# Substitutions in a minibinder against a MarR-type protein

The target is a Micrococcaceae protein with a MarR-type helix-turn-helix domain. Its site is mostly helical, combining aromatic and aliphatic side chains with many arginines and a few loop residues.

Target sequence: MVSSNGTASADDAPELGELFHAAFRGLRRTWAEQLAPWELTPHQWRALMTLMRRRPELSGGAAEDCAPTAGDVRLKDLAERLRIAPRSATEVVDQLEAKGLVRREADPSDRRATLIVPTDAGRKMFTEVQAERRDKSKEYFGRLNAEDRDELARILAKLRD

The starting binder, 63 residues in three helices: GFNVDELLERMDRDPGSEESTYARIVMLAHFLEALRSGSGDPDEAFEAAEDEIERWLEERARQ

A model of the two together, with the target as the first chain:
């Protein structure tokens, strides 16, 4: 039984999987393009984000809107939070340090531990990149009007089950 | 254990896998929700999506 889809005109109805994959590639490309002017890899960006966004164990247990704190993220904890191998986290920190965006400090409570601390340049770059990424996300989904965005959210919710 | 970077690489090599398909759905859903909630923060959306994908993978591993 040979599908007629294997002949010329079947592409007037592309498979939903192909369309969905193409949309996702477009989003990922947008993210990669946003980082290129800053010369950041995704892992480098995620590390900065982790250092800047929260330290729940330092803010009294609350996880929301913690102020970034210098010196409270150990290298080991960073690897765990990024969900990457410790060796990979070390390489990312080396790269960020070489760019002047973070520095290593001894932990005052345990000098055998290394804290990873954003520099002033790192905090400034984080803020600038974060604003650009937020703007580009709004632009990407701005191709859809509000009704389409609501319907897409409803459809995606069904597929997550 | 679980390594999100390996999943992302697999998504590029095998975009049709069940895991890759689920990850895309979850990521898009969280990005869209961040936009609709007014935060507009795609990186918070990415982190929430990772948590959901990890839980899903852990549940499947127990099956």
């Amino acid at each position: 039984m040979v599908s007629s889809n294997g002949t010329a005109s079947a592409d007037d109805a592309p498979e939903l999987g192909e369309l969905f994959h193409a949309a996702f590639r477009g989003l990922r490309r947008t993210w990669a393009e946003q980082l290129a002017p800053w010369e950041l890899t995704p892992h480098q960006w995620r590390a900065l984000m982790t250092l800047m966004r929260r330290r729940p164990e330092l803010s009294g247990g609350a996880a929301e809107d913690c102020a970034p704190t210098a010196g409270d993220v150990r290298l080991k904890d960073l690897a765990e939070r990024l969900r990457i191998a410790p060796r990979s986290a070390t390489e990312v920190v080396d790269q960020l340090e070489a760019k002047g965006l973070v520095r290593r400090e001894a932990d005052p409570s345990d000098r055998r531990a290394t804290l990873i601390v954003p520099t002033d340049a790192g905090r400034k770059m984080f803020t600038e990149v974060q604003a650009e990424r937020r703007d580009k996300s709004k632009e990407y989904f701005g191709r859809l009007n509000a009704e389409d965005r609501d319907e897409l959210a409803r459809i995606l919710a069904k597929l997550r089950d | 254990g679980f390594n999100v970077d390996e999943l992302l690489e697999r998504m590029d090599r095998d975009p049709g896998s069940e895991e890759s398909t689920y990850a895309r759905i979850v990521m898009l859903a969280h990005f869209l929700e961040a936009l609709r909630s007014g935060s507009g923060d795609p990186d918070e959306a990415f982190e929430a999506a990772e948590d959901e994908i990890e839980r899903w993978l852990e549940e499947r591993a127990r099956q």

All structures and effects described here come from computational prediction, not measurement. Each candidate is compared with its parent, the best design up to that point.

## E50→L

Does E50→L reduce binding to the target? No, predicted binding increases greatly. In binder helix 3, E50 forms a salt bridge with target R46 and a backbone hydrogen bond with target R83. Leucine lies against R83, while binder E47 takes over the pairing with R46. The position probably suits a nonpolar side chain long enough to reach the arginine's hydrocarbon stem. L50 is carried forward.

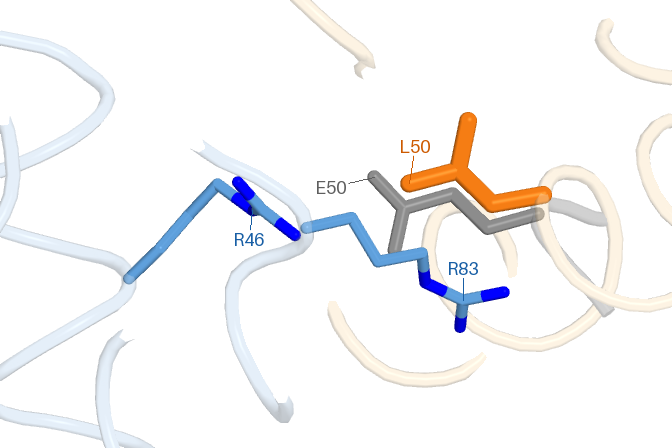
E50→L beside target R46 and R83, with the old side chain gray, the new one orange and target residues blue. Only one of the repeated predictions is pictured each time, with dashes for its possible hydrogen bonds; a bond that most other predictions lack is treated as absent in the text.

## R24→S/M27→F/L50→A

Should we worry that R24→S/M27→F/L50→A might wreck binding? Yes, binding is predicted to worsen sharply. In binder helix 2, S24 and F27 still meet target F24, but A50 in helix 3 has no lasting contact with the target. Losing leucine's packing against target R83 is a plausible cause, although the three effects cannot be separated here. The parent stays.

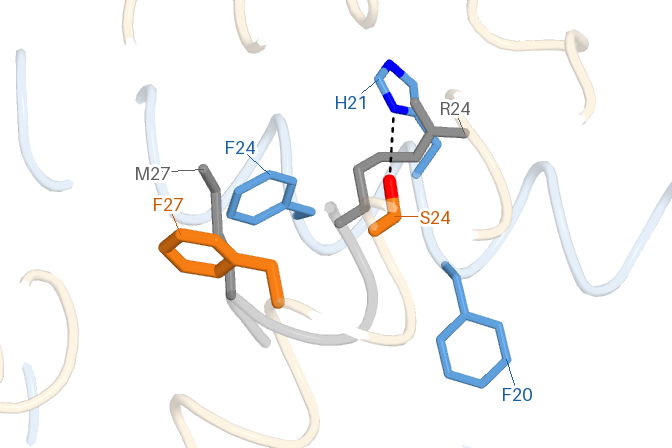
R24→S and M27→F beside target F20, H21 and F24.

## E44→R

Does the E44→R candidate bind more tightly than the parent? No, modelled binding is essentially unchanged. Binder E44, in helix 3, only grazes target R53, and arginine puts a like charge nearby. That a charge reversal matters so little suggests a peripheral position. E44 remains.

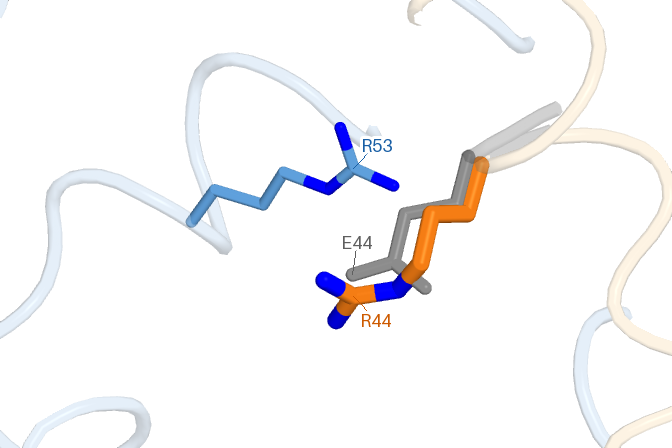
E44→R beside target R53.

## R24→I/F31→Q/L35→V

Is binding enhanced by R24→I/F31→Q/L35→V? Yes, it is predicted to be enhanced. All three lie in binder helix 2. I24 keeps the contacts with target H21 and F24 and adds F20. Q31 stays against target L27 and F141, trading S137 for W31. V35 meets target K138 and F141, as leucine does. A better fit to this aromatic surface may explain the gain, but no single substitution can be credited. All three are carried forward.

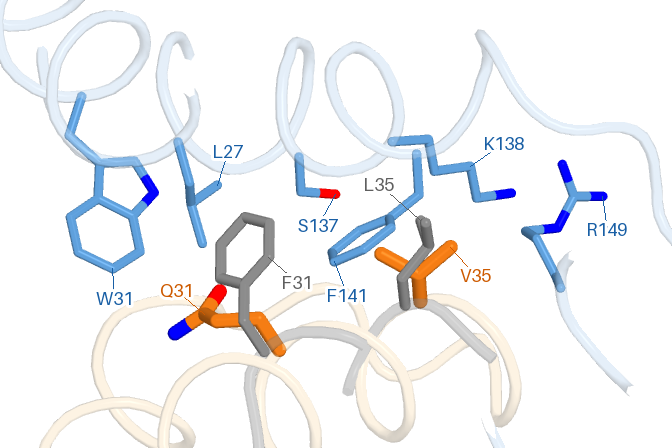
F31→Q and L35→V among target L27, W31, S137, K138 and F141.

## L8→F/L32→F/D41→I

With L8→F/L32→F/D41→I, would the binder hold on more firmly? No, less firmly, according to the prediction. Binder position 8, in helix 1, shifts from target R28 to F24, and binder F32 adds target L156 to its neighbours. However, I41 gives up the binder loop's salt bridges to target R53 and R134, and bridges to target D150 and R160 also vanish. The lost charge pairs may outweigh the added packing. The parent stays.

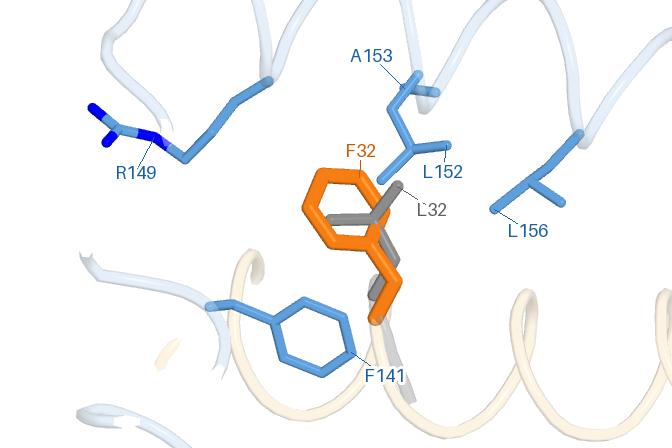
L32→F among target F141, R149, L152, A153 and L156.

## E44→Q

Does E44→Q reduce binding? No, predicted binding holds. Glutamine, like glutamate, only brushes target R53, so removing the charge appears to cost as little as reversing it. E44 remains.

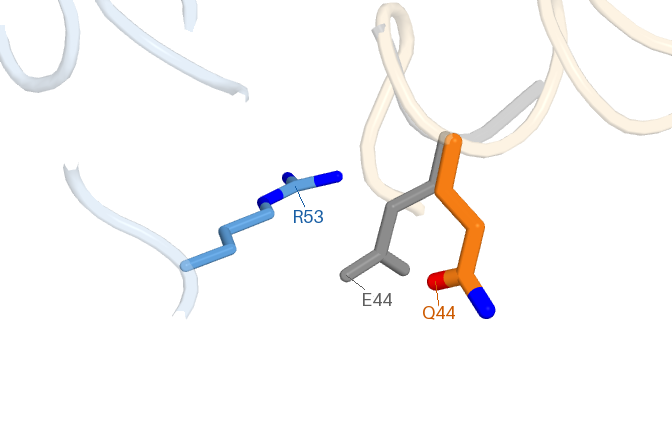
E44→Q beside target R53.

## R36→K

Is R36→K cause for concern? No, it is expected to leave binding alone. From binder helix 2, lysine preserves the salt bridge to target D150 and the contact with A153, though it loses arginine's packing against R149 and D150. Either positive side chain seems adequate. The parent keeps R36.

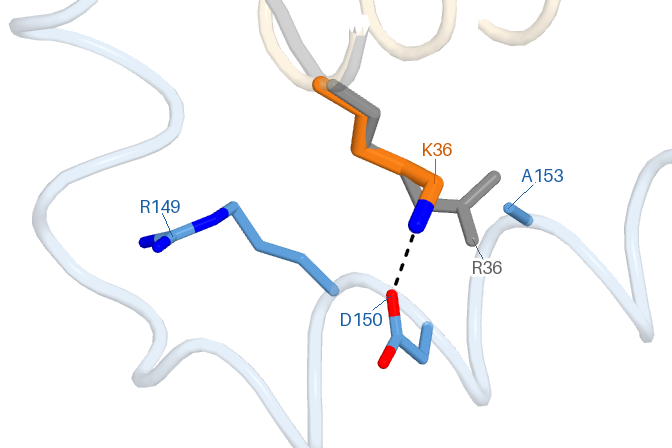
R36→K beside target R149, D150 and A153.

## N3→Q/P15→Q/G40→E

Does N3→Q/P15→Q/G40→E give tighter binding than the parent? No, computed binding is about the same. All three sit in binder loops. Q3 rests on target I84 and hydrogen-bonds to the A85 backbone, and E40 gains a salt bridge to target K138, while Q15 largely loses proline's contact with target H21. The changes may cancel, or each may matter little. None is kept.

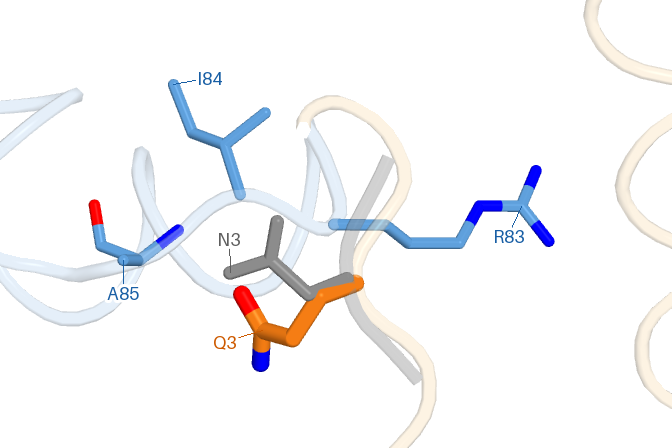
N3→Q beside target R83, I84 and A85.

## L28→V/Q31→I/L50→D

Is binding enhanced by L28→V/Q31→I/L50→D? No, it is predicted to be greatly diminished. Binder position 28 leaves target F20, A23 and F24 for F141 and L156, and I31 loses target L27. D50 finds no stable partner, and binder V4 and D5 lose their hold on target R83 and H43. Disrupted packing in several places probably contributes. The parent stays.

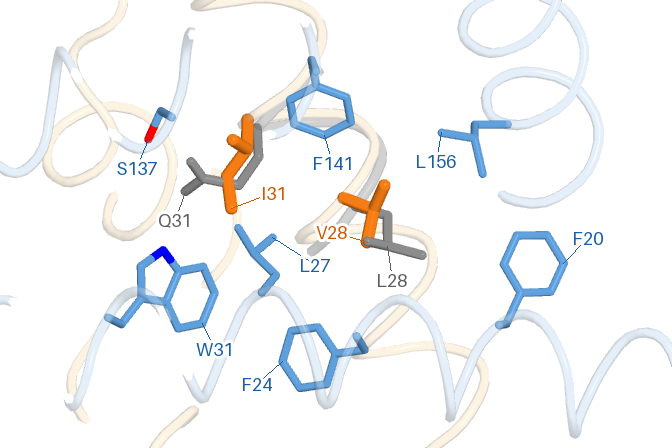
L28→V and Q31→I among target F20, F24, L27, W31, F141 and L156.

## A29→L

Would A29→L let the binder grip the target more firmly? Yes, the modelled grip is firmer. Alanine in binder helix 2 touches target L156 and R160, and leucine also reaches A153 and A157. Binder I25 and V26 gain contacts nearby, although binder E33 loses its salt bridge to R160. The longer side chain seems to fill spare room along the target's last helix. L29 is carried forward.

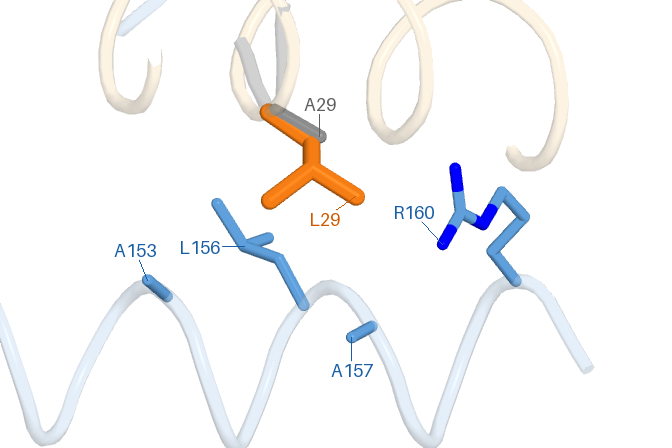
A29→L beside target A153, L156, A157 and R160.

## L28→W

Does L28→W reduce binding? Yes, predicted binding falls. Binder L28 sits against target F20, A23 and F24. Tryptophan reaches target Y140 and F141 but loses F20, and binder L8 and V35 each lose a contact. The large ring may unsettle the surrounding fit. L28 remains.

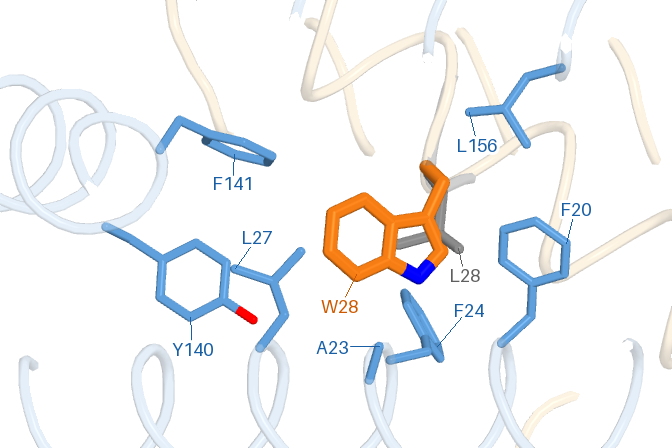
L28→W among target F20, A23, F24, Y140 and F141.

## I24→N

Should we fear that I24→N spoils binding? No, the prediction shows little change. Asparagine meets the same target residues as isoleucine, F20, H21 and F24, so this binder position apparently does not require a hydrophobic side chain. The parent keeps I24.

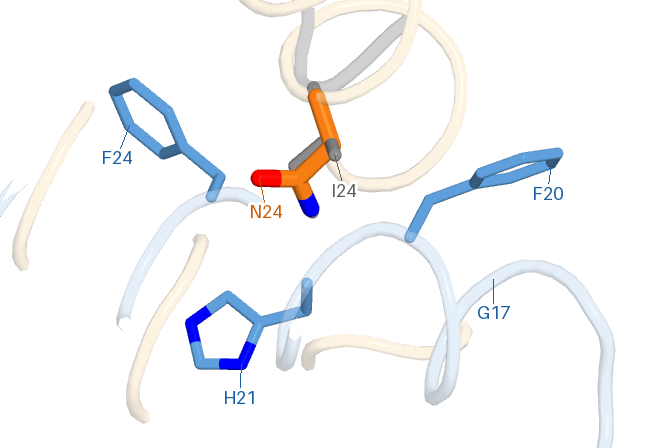
I24→N beside target G17, F20, H21 and F24.

## D51→E

Does the D51→E candidate bind more tightly than the parent? No, predicted binding is essentially unchanged. The longer acid in binder helix 3 loses the salt bridge to target R83. That pair seems dispensable, perhaps because binder E54 also pairs with R83. D51 remains.

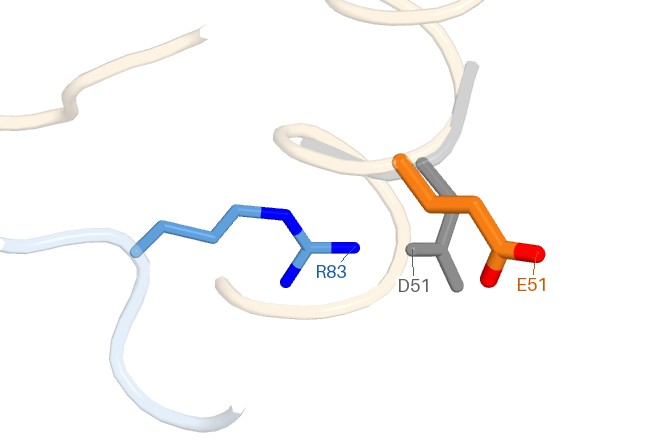
D51→E beside target R83.

## L50→A

Is binding enhanced by L50→A alone? No, computed binding is diminished. In this parent, leucine both packs against target R83 and makes a backbone hydrogen bond to it. Alanine scarcely reaches it, and binder E47 loses its bridge to target R46. This supports the inference that position 50 needs nonpolar bulk as well as freedom from an acidic charge. L50 remains.

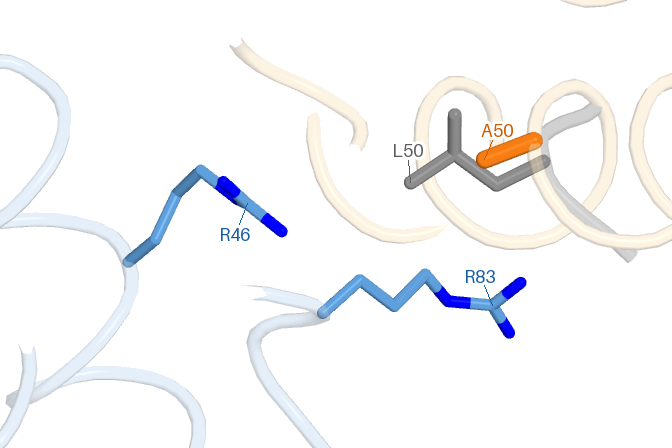
L50→A beside target R46 and R83.

## V35→M

With V35→M, would the binder hold on more firmly? No, it is expected to hold about as firmly as before. Methionine keeps valine's contacts with target K138 and F141 and extends to R149. This end of binder helix 2 appears to accept extra length without rewarding it. V35 remains.

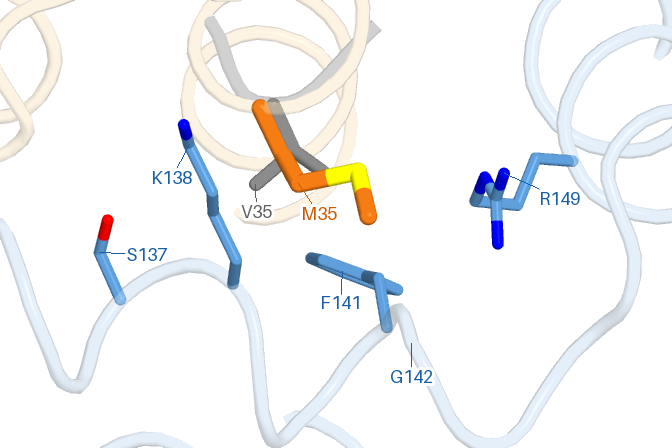
V35→M beside target K138, F141 and R149.

## L29→V

Does L29→V reduce binding? Yes, it reduces modelled binding. Valine touches only target L156 and R160, as alanine does, and the contacts that binder I25 and V26 gain alongside leucine disappear. Reaching target A153 and A157 probably takes leucine's extra length. L29 remains.

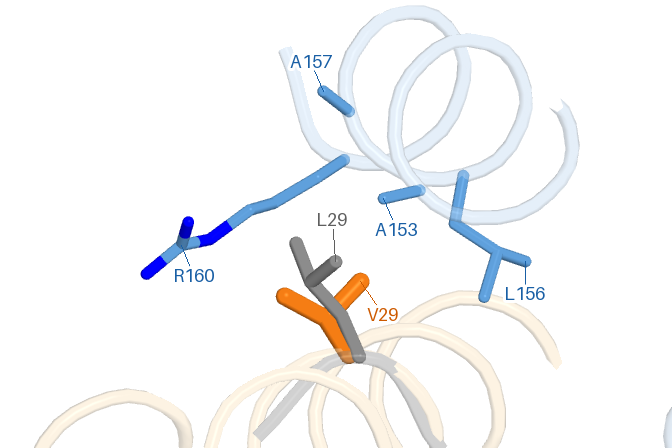
L29→V beside target A153, L156, A157 and R160.

## V26→W

Is there reason to worry about V26→W? Yes, binding is predicted to worsen. Both side chains in binder helix 2 lie against target R160, but with tryptophan, binder E52 loses its salt bridge to that arginine and binder L8 loses target F24. The ring may crowd the arrangement around R160. V26 remains.

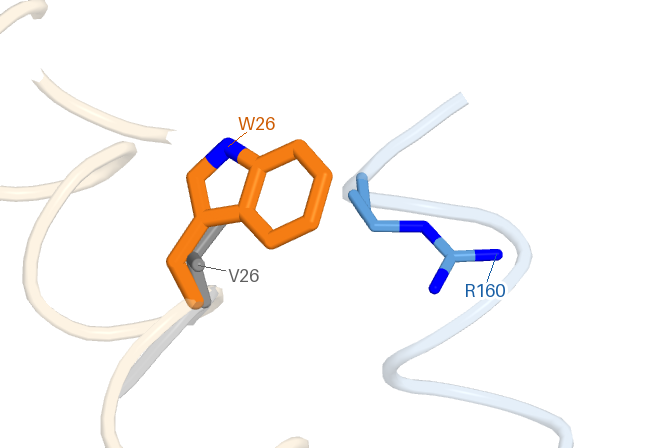
V26→W beside target R160.

## I25→T/D41→L/E54→L

Does I25→T/D41→L/E54→L bind more tightly than the parent? No, predicted binding is much weaker. In binder helix 2, T25 loses target F20, and nearby L28 loses target F20 and A23. Binder L41 and L54 cannot form the salt bridges to target R134 and R83. Poorer hydrophobic packing and lost charge pairs may both contribute, in unknown shares. The parent stays.

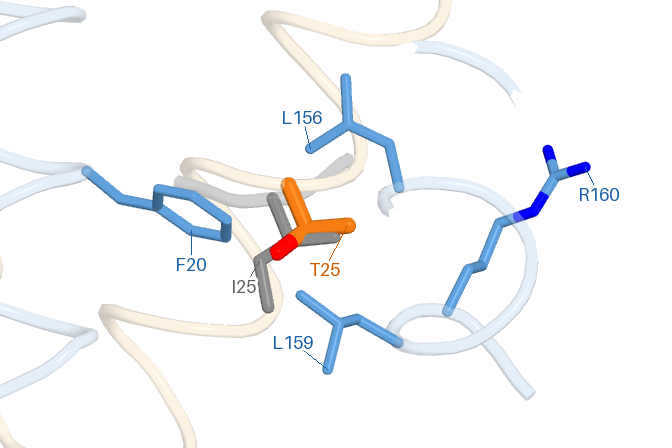
I25→T among target F20, L156, L159 and R160.

## L28→Y/L29→F/E47→W

Is binding enhanced by L28→Y/L29→F/E47→W? No, the prediction has it diminished. Binder Y28 gains neighbours and a hydrogen bond to target Y140 but loses target F20, while F29 loses target A153. W47 exchanges its salt bridge to target R46 for broad packing, and binder D41 loses its bridge to target R134. The larger rings touch more of the target yet may fit it less well. None is kept.

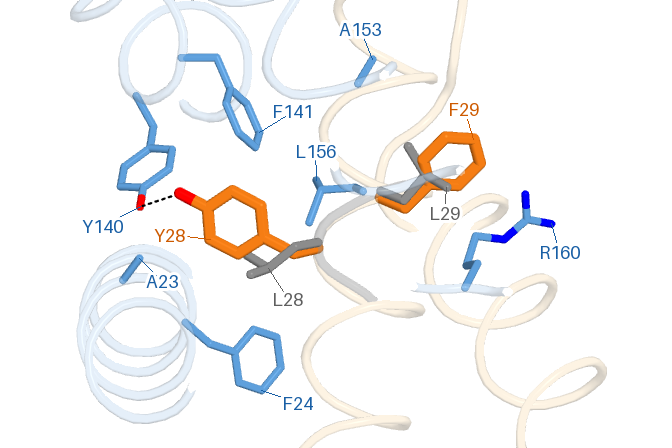
L28→Y and L29→F among target A23, F24, Y140, F141, A153, L156 and R160.

## The resulting design

The best candidate overall carries R24→I/A29→L/F31→Q/L35→V/E50→L. It ranks far above the start in predicted binding, and its interface is modelled with confidence.

Its sequence: GFNVDELLERMDRDPGSEESTYAIIVMLLHQLEAVRSGSGDPDEAFEAALDEIERWLEERARQ

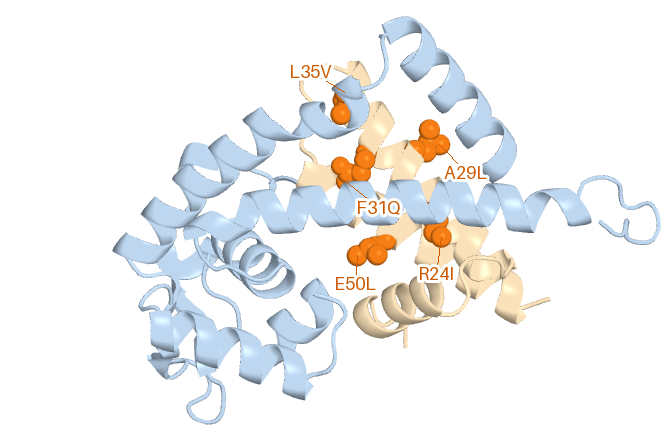
The final complex, with the target pale blue, the binder pale orange and side chains that differ from the start as orange spheres.

## What this target wants from a binder

The predictions favor a largely aliphatic face on binder helix 2. Leucine suits position 28, against target F20, A23 and F24, and position 29, against target A153, L156 and A157. Binder I25, Q31 and L32 extend this face, though their individual contributions are not isolated. On helix 3, the predictions favor leucine at position 50, against target R83.

Around this core, the favored design pairs binder D41, E47, E52 and E54 with target arginines, and binder R36 with target D150, where lysine also serves. Losing these pairs accompanies weaker predicted binding, always alongside other changes. Binder positions 24, 35, 44 and 51 tolerate the single substitutions tried.

The predictions argue against shortening binder L29 or L50, placing an acid at 50, or putting tryptophan at 26 or 28. They favor side chains sized to their space over those that simply touch more of the target.